The binder covers a largely hydrophobic surface on a VOC domain-containing protein from Myxococcota. Strands and a helical stretch of the target supply aromatic and aliphatic side chains, and beside them runs a loop that offers a phenylalanine, charged groups and exposed backbone.

The target sequence is: MRNAPGSRALFLNLPVADLEATKAFFGGLGFDFEPRFTDARAAAMILNEGAWVMLLKREFFKTFTPRSLCETSAAVEALIAFEVGSRAEVDALTETAVAQGGQEARPPMEHGSFMYSRSFFDLDGHQWEVLYTDHEGLAGEQGAGSEDRP

The starting binder, a 93-residue miniprotein, is: SSERYRRRLNIIFEAAELAFEKGSNSLKEVAVNKYAELAEEAAEDPDVDPEDVEEFIDEMEELLDEVEEEDDGYSPIVRPVKRKLRRVRRRLQ

Predicted complex (target, then binder):
Amino acid sequence: MRNAPGSRALFLNLPVADLEATKAFFGGLGFDFEPRFTDARAAAMILNEGAWVMLLKREFFKTFTPRSLCETSAAVEALIAFEVGSRAEVDALTETAVAQGGQEARPPMEHGSFMYSRSFFDLDGHQWEVLYTDHEGLAGEQGAGSEDRP
Amino acid sequence: SSERYRRRLNIIFEAAELAFEKGSNSLKEVAVNKYAELAEEAAEDPDVDPEDVEEFIDEMEELLDEVEEEDDGYSPIVRPVKRKLRRVRRRLQ
């Protein structure tokens, strides 16, 4: 059970300069926050049931590592990708992020007719990718992944 | 009354237990500090029985002692919270 797919929760921690501004930025994108793990130094943003992002004030983030924080104005350490339910949602999220002070990172990308993505830098220069995959082709890969499969 | 605080503290206590079971260190630290802050708030409320606050503190101290005994790498998270809880307990007396 704990070793099955989906049993390994992901907790991504990101340093942020202005926690209230960051909460407003991602709240405007439609993300919810878990109150039990949100306080003056941190906000627990829910991506899905098994994936959370802890947005931490920089001084709080530093207490968990002996290393210096990445200077995101000059460098990127990670590309954080998440899936959404449609191409329209990819566009809406990316455009909202830019309207709220983010910056589009790369031109939109397509792989055939079944994958579409856009990307943005958030207020702290962390790079996010929003993607949509047309699972119609992938549903054929799962064969009789029909409702009768146990 | 103590009942409203008890319900809120129980929710945060369960969050702390979950965080030490399978959460990141930032979740652990947030949960235990939120508990201590709410216990302090309860201690300052004249409508709350000090014995109930002492019980809330005892319960969290027991958890903190247990997790530190299993792994003293948690001492940087645990000890500041225990110090705050001791300060709160002193105010009850």

The binder meets this surface with its first two helices and the loop between them. Each candidate is compared with the parent sequence, meaning the best design up to that point. All structures and binding effects described here come from computation, not from measurement.

Provided Leu27→Ala is present, the binder's hold on the target is predicted to loosen. In the second helix, leucine reaches the target's Phe11, Phe37, Trp52 and Met54. Alanine retains only Phe37, and the binder's Lys34 also loses touch with the target's Asp39. The methyl group probably leaves a hydrophobic hollow unfilled.

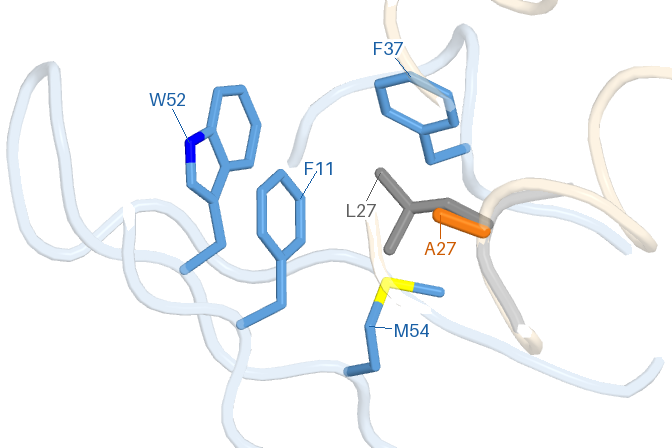
Leu27→Ala beside target Phe11, Phe37, Trp52 and Met54, with the old side chain gray, the new one orange and the target's residues blue. Here and below, any dashes link polar atoms that lie close in one sampled model; the text goes by what most predictions agree on, which may be fewer bonds.

The computed outcome of Ala15→Ile is a much less stable complex. This first-helix alanine lies against the target's Arg36 and Phe37. With isoleucine, no reliable binding arrangement emerges, which suggests that the helix sits too close to the target loop to admit a branched side chain.

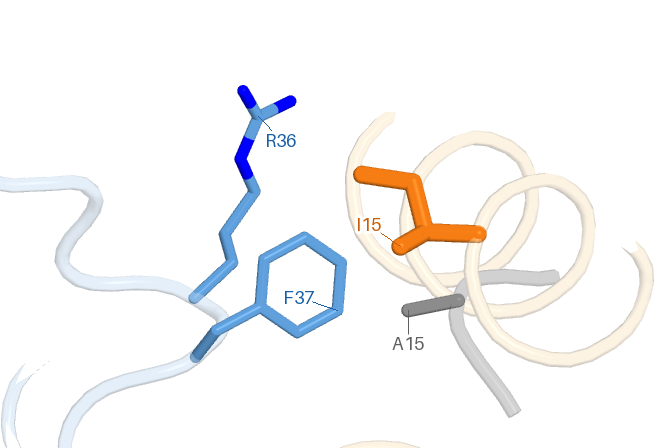
Ala15→Ile with target Arg36 and Phe37.

With Ile12→Gln, predicted binding improves. Isoleucine at this first-helix position makes no lasting contact with the target, whereas glutamine forms a hydrogen bond to the backbone of the target's Arg36. The amide appears to turn an idle position into a polar anchor, and Gln12 enters the parent sequence.

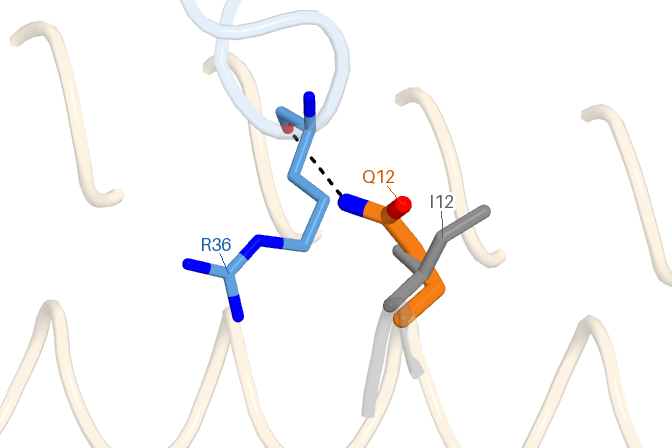
Ile12→Gln with target Arg36.

The reading on Gly23→Trp is a large expected loss in affinity. Glycine, in the loop between the binder's helices, only grazes the target's Phe11, while tryptophan lies against Phe11, Phe37 and Trp52. The added aromatic contact does not account for a loss; the cost may lie in crowding or in a strained loop.

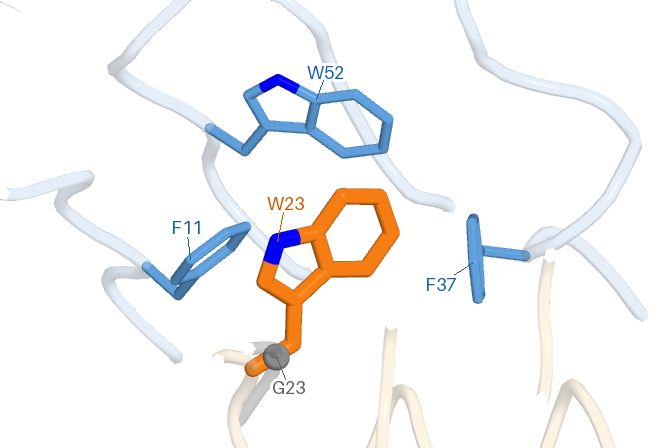
Gly23→Trp with target Phe11, Phe37 and Trp52.

For the Ser26→Tyr variant, predicted affinity declines sharply. Near the start of the second helix, serine hydrogen-bonds to the target's Asn13 and nestles against Leu56 and Phe64. The tyrosine candidate cannot be placed on the target with confidence. Its hydroxyl sits at the far end of a ring that is probably too large for the space.

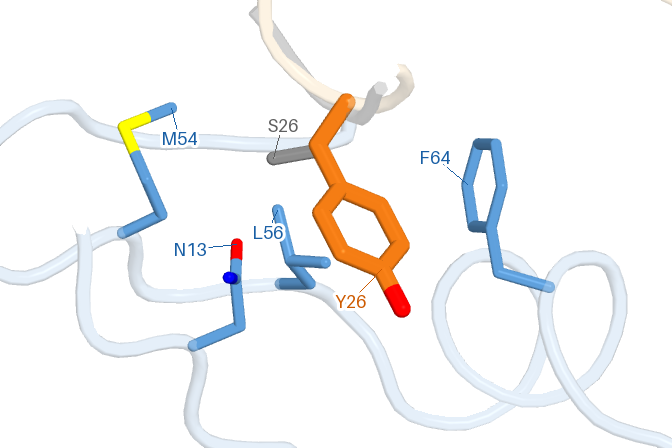
Ser26→Tyr with target Asn13, Met54, Leu56 and Phe64.

In summary, Val30→Tyr is a major predicted setback. From the second helix, valine fits among the target's Phe37, Thr38, Asp39 and Phe60. Tyrosine yields no dependable model of the complex, plausibly because its ring would collide with the target loop.

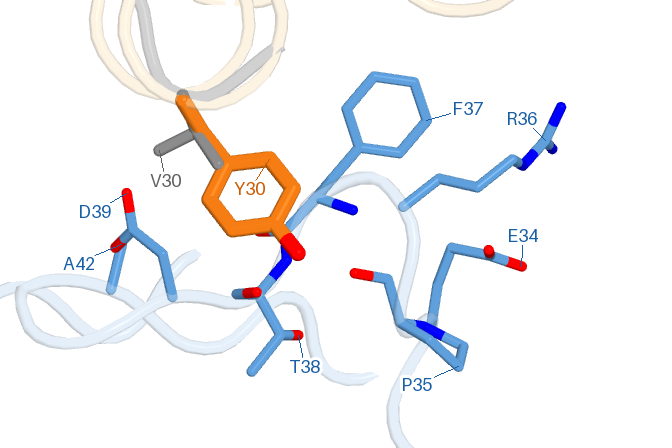
Val30→Tyr laid onto the parent's pose, with the target loop from Glu34 to Asp39 and target Ala42.

Provided Asn25→Gln is present, the binder's grip is expected to slacken. Both amides, at the start of the second helix, rest on the target's Phe64. The contacts therefore leave unexplained why an extra methylene group should cost anything.

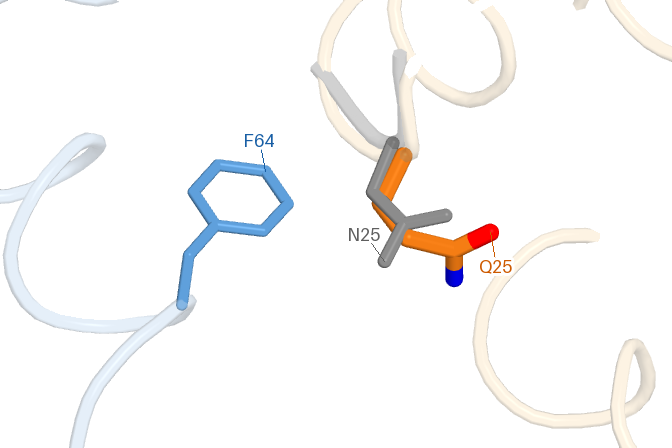
Asn25→Gln with target Phe64.

The modelled outcome of Gly23→Asn is a destabilized complex. Glycine's faint touch on the target's Phe11 disappears, and asparagine finds no steady partner. Since both a polar and an aromatic replacement fare worse, the binder's loop may depend on glycine's small size or its freedom of backbone angles.

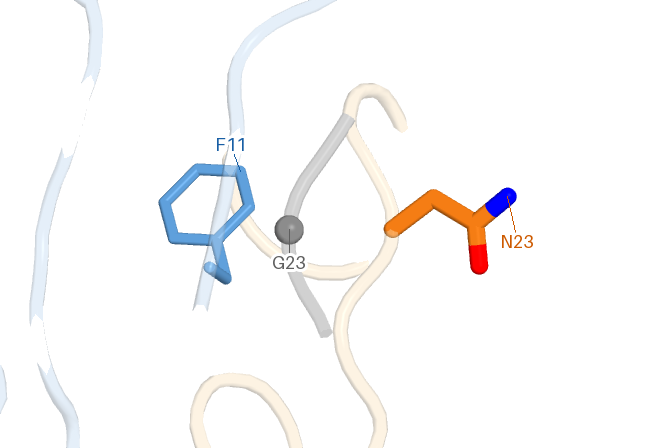
Gly23→Asn with target Phe11.

With Ala19→Thr, computed binding weakens greatly. In the parent sequence this first-helix alanine just brushes the target's Phe37, and threonine presses more fully against it. Closer contact need not be favorable: threonine brings a hydroxyl toward a nonpolar ring, and its branching near the backbone suits a helix less well. Either could contribute.

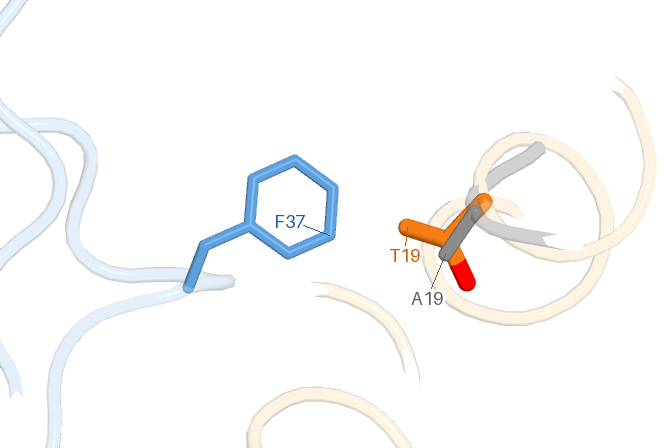
Ala19→Thr with target Phe37.

The reading on Leu27→Met is a probable gain in affinity, as modelled. Methionine touches the target's Phe11, Phe37 and Met54, just as leucine does in the current parent sequence, so no new partner explains the gain. Its flexible, unbranched chain may settle better into the hollow that alanine seems too short to fill. Met27 is carried forward alongside Gln12.

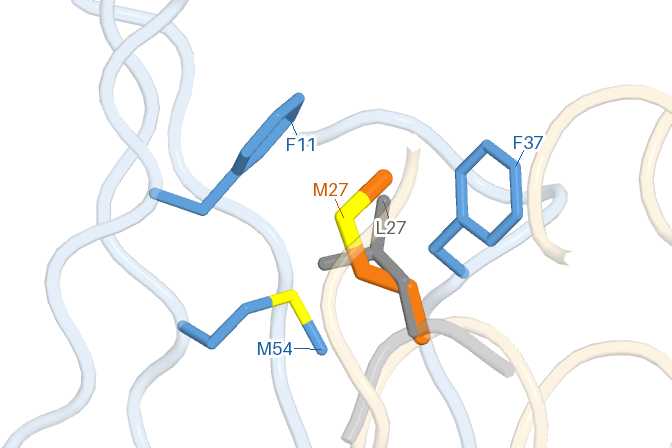
Leu27→Met with target Phe11, Phe37 and Met54.

For the Glu29→Asp variant, predicted affinity improves. In the parent sequence, this second-helix glutamate forms a salt bridge with the target's Arg41 and lies on Phe60. Aspartate keeps both and also meets Phe64. The shorter chain may hold the same charge in a snugger fit, with less flexibility to surrender on binding. Asp29 joins the parent sequence.

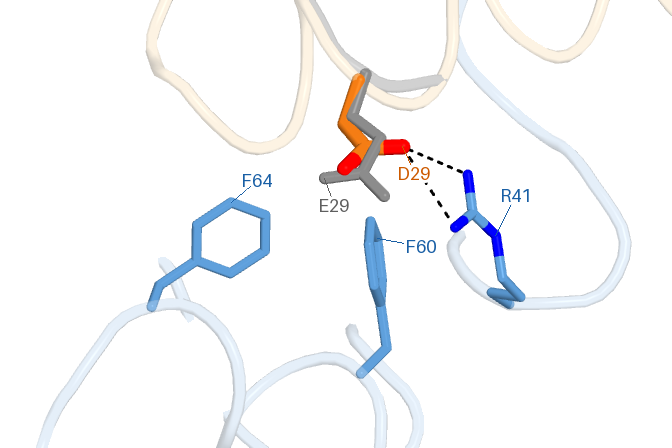
Glu29→Asp with target Arg41, Phe60 and Phe64.

In summary, Ile11→Ala is predicted to be neutral. The binder's first-helix isoleucine leans on the target's Arg36, which alanine scarcely reaches, while the binder's Met27 picks up the target's Trp52. The bulk of isoleucine seems to contribute little, though the parent sequence keeps it.

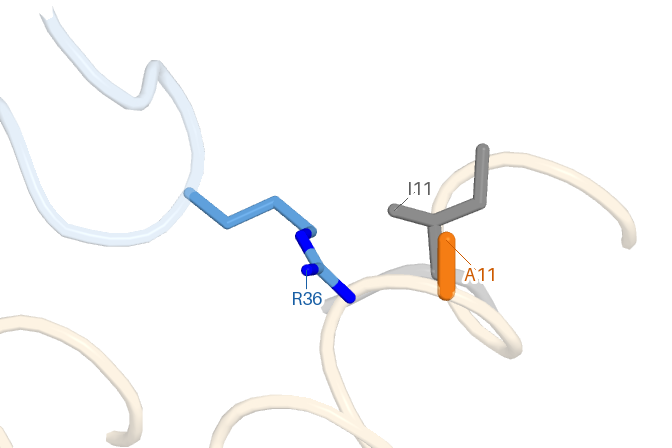
Ile11→Ala with target Arg36.

Provided Asn25→Trp is present, the binder's hold is predicted to loosen. Tryptophan rests on the target's Phe64, as asparagine does. Elsewhere, the binder's Asp29 loses Phe64 and its Met27 gains the target's Trp52. Glutamine also fares worse here, so the position may prefer a short side chain, although the contacts give no shared cause.

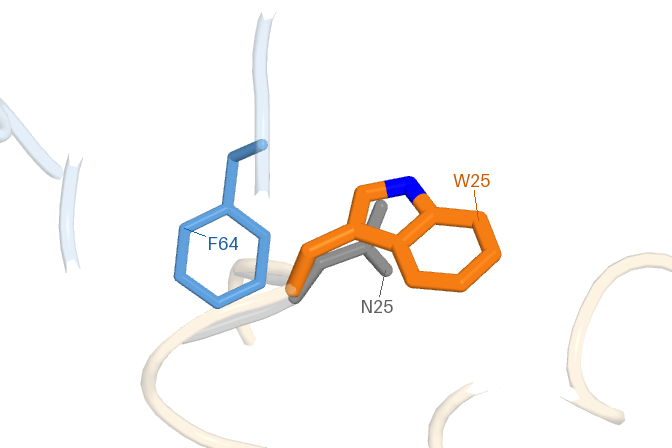
Asn25→Trp with target Phe64.

The computed outcome of Ile11→Gly is a complex of about the same stability. Side-chain packing on the target's Arg36 gives way to a hydrogen bond from the glycine backbone to that residue, and the binder's Asp29 slips off the target's Phe64. As with alanine, the side chain appears dispensable, but removing it brings no clear advantage, and Ile11 stays.

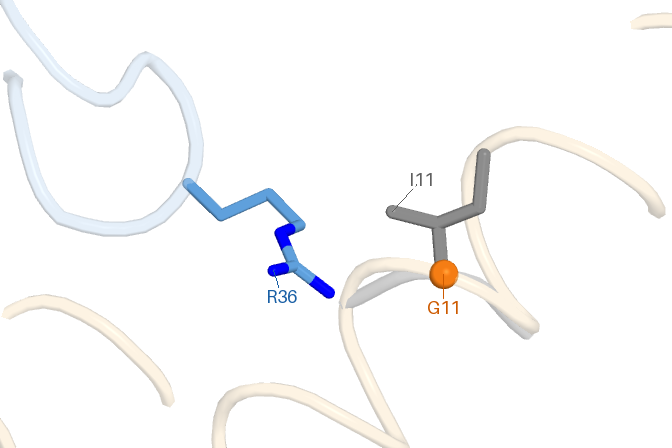
Ile11→Gly with target Arg36.

With Val30→Leu, predicted binding weakens. Leucine keeps the target's Phe60 and reaches Ala42, but gives up valine's contacts with Phe37, Thr38 and Asp39; the binder's Met27 again gains the target's Trp52. Taken with the tyrosine result, this suggests that compact valine fits against the target loop in a way that longer side chains cannot.

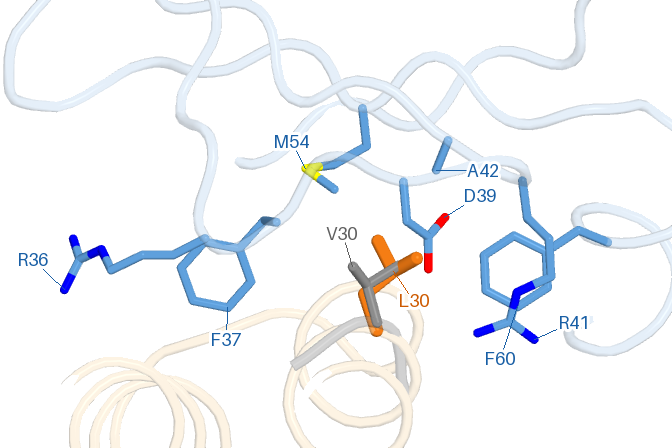
Val30→Leu with target Phe37, Asp39, Ala42, Phe60 and their neighbors.

The reading on Ser26→Leu is a steep expected fall in affinity. Leucine adds the target's Met54 and Phe60 to the contacts with Leu56 and Phe64, but it cannot hydrogen-bond to Asn13, and the binder's Val30 loses the target's Phe60. Like tyrosine, it probably puts too much bulk where a small polar group fits, however hydrophobic the surroundings.

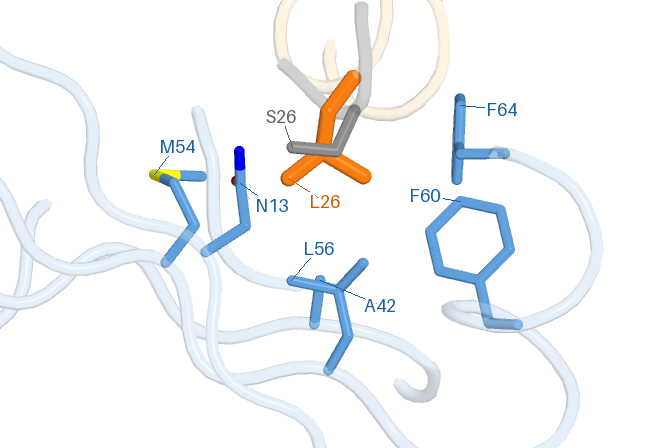
Ser26→Leu with target Asn13, Met54, Leu56, Phe60 and Phe64.

For the Ala31→Tyr variant, computed affinity declines severely. This second-helix alanine sits against the target's Phe37, and with tyrosine no trustworthy bound arrangement is found. The likely reason is that the target's ring already occupies the room that tyrosine would need.

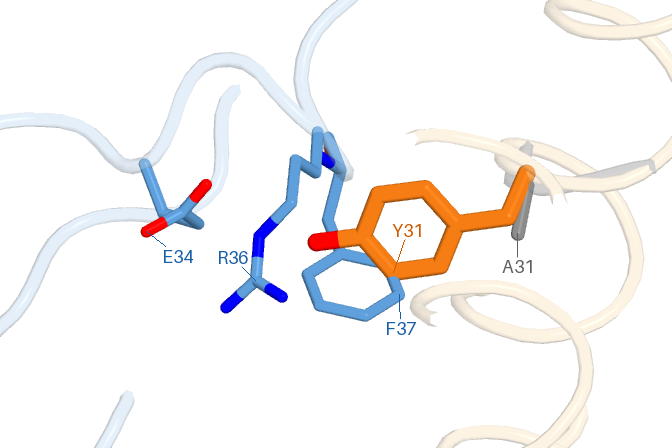
Ala31→Tyr laid onto the parent's pose, with target Glu34, Arg36 and Phe37.

In summary, Lys34→Arg makes no real difference to predicted binding. From the second helix, both residues hydrogen-bond to the backbone of the target's Pro35 and Thr38 and lie along Arg36. Arginine drops the contact with Asp39, while the binder's Met27 gains the target's Trp52. Either cationic group can apparently serve the loop's carbonyls, and lysine is retained.

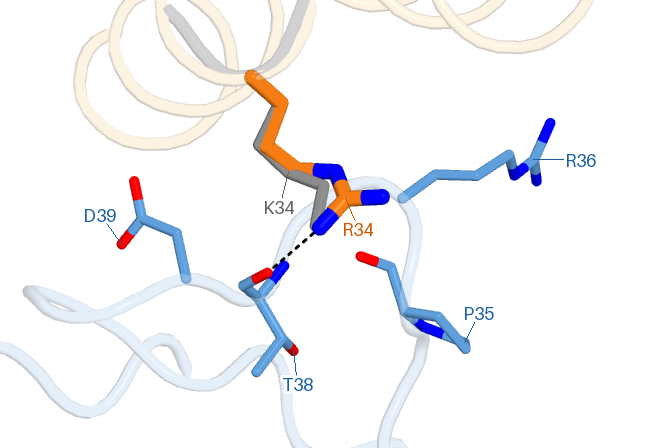
Lys34→Arg with target Pro35, Arg36, Thr38 and Asp39.

The best design overall carries Ile12→Gln + Leu27→Met + Glu29→Asp. It is predicted to bind far better than the starting binder, and its interface is modelled with confidence.

Its sequence is: SSERYRRRLNIQFEAAELAFEKGSNSMKDVAVNKYAELAEEAAEDPDVDPEDVEEFIDEMEELLDEVEEEDDGYSPIVRPVKRKLRRVRRRLQ

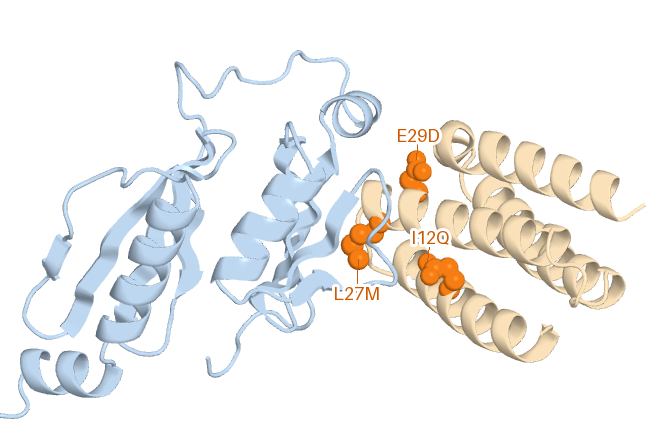
The final complex, with the target pale blue, the binder pale orange and the side chains that differ from the start as orange spheres.

On this target, the predictions favor close fit over added bulk. The target's Phe37 is central, and the binder surrounds it with small residues: alanines at positions 15, 19 and 31, and valine at 30. Binder position 27 calls for a long nonpolar side chain to reach the target's Phe11, Phe37 and Met54, with methionine the best of those tried. Glycine is preferred at binder position 23, and asparagine at 25, beside the target's Phe64.

The favored polar groups each have a definite partner. The binder's Ser26 meets the target's Asn13, and its short, acidic Asp29 pairs with the target's Arg41 while resting on Phe60 and Phe64. The backbone of the target loop is engaged by glutamine at binder position 12 and by lysine or arginine at 34. Binder position 11 tolerates smaller residues.

The predictions argue against shrinking binder position 27 to alanine and against enlarging positions 15, 19, 23, 25, 26, 30 or 31. Aromatic replacements fare worse wherever they are tried, despite the many rings on this surface, and a side chain that touches more of the target can still weaken the modelled complex.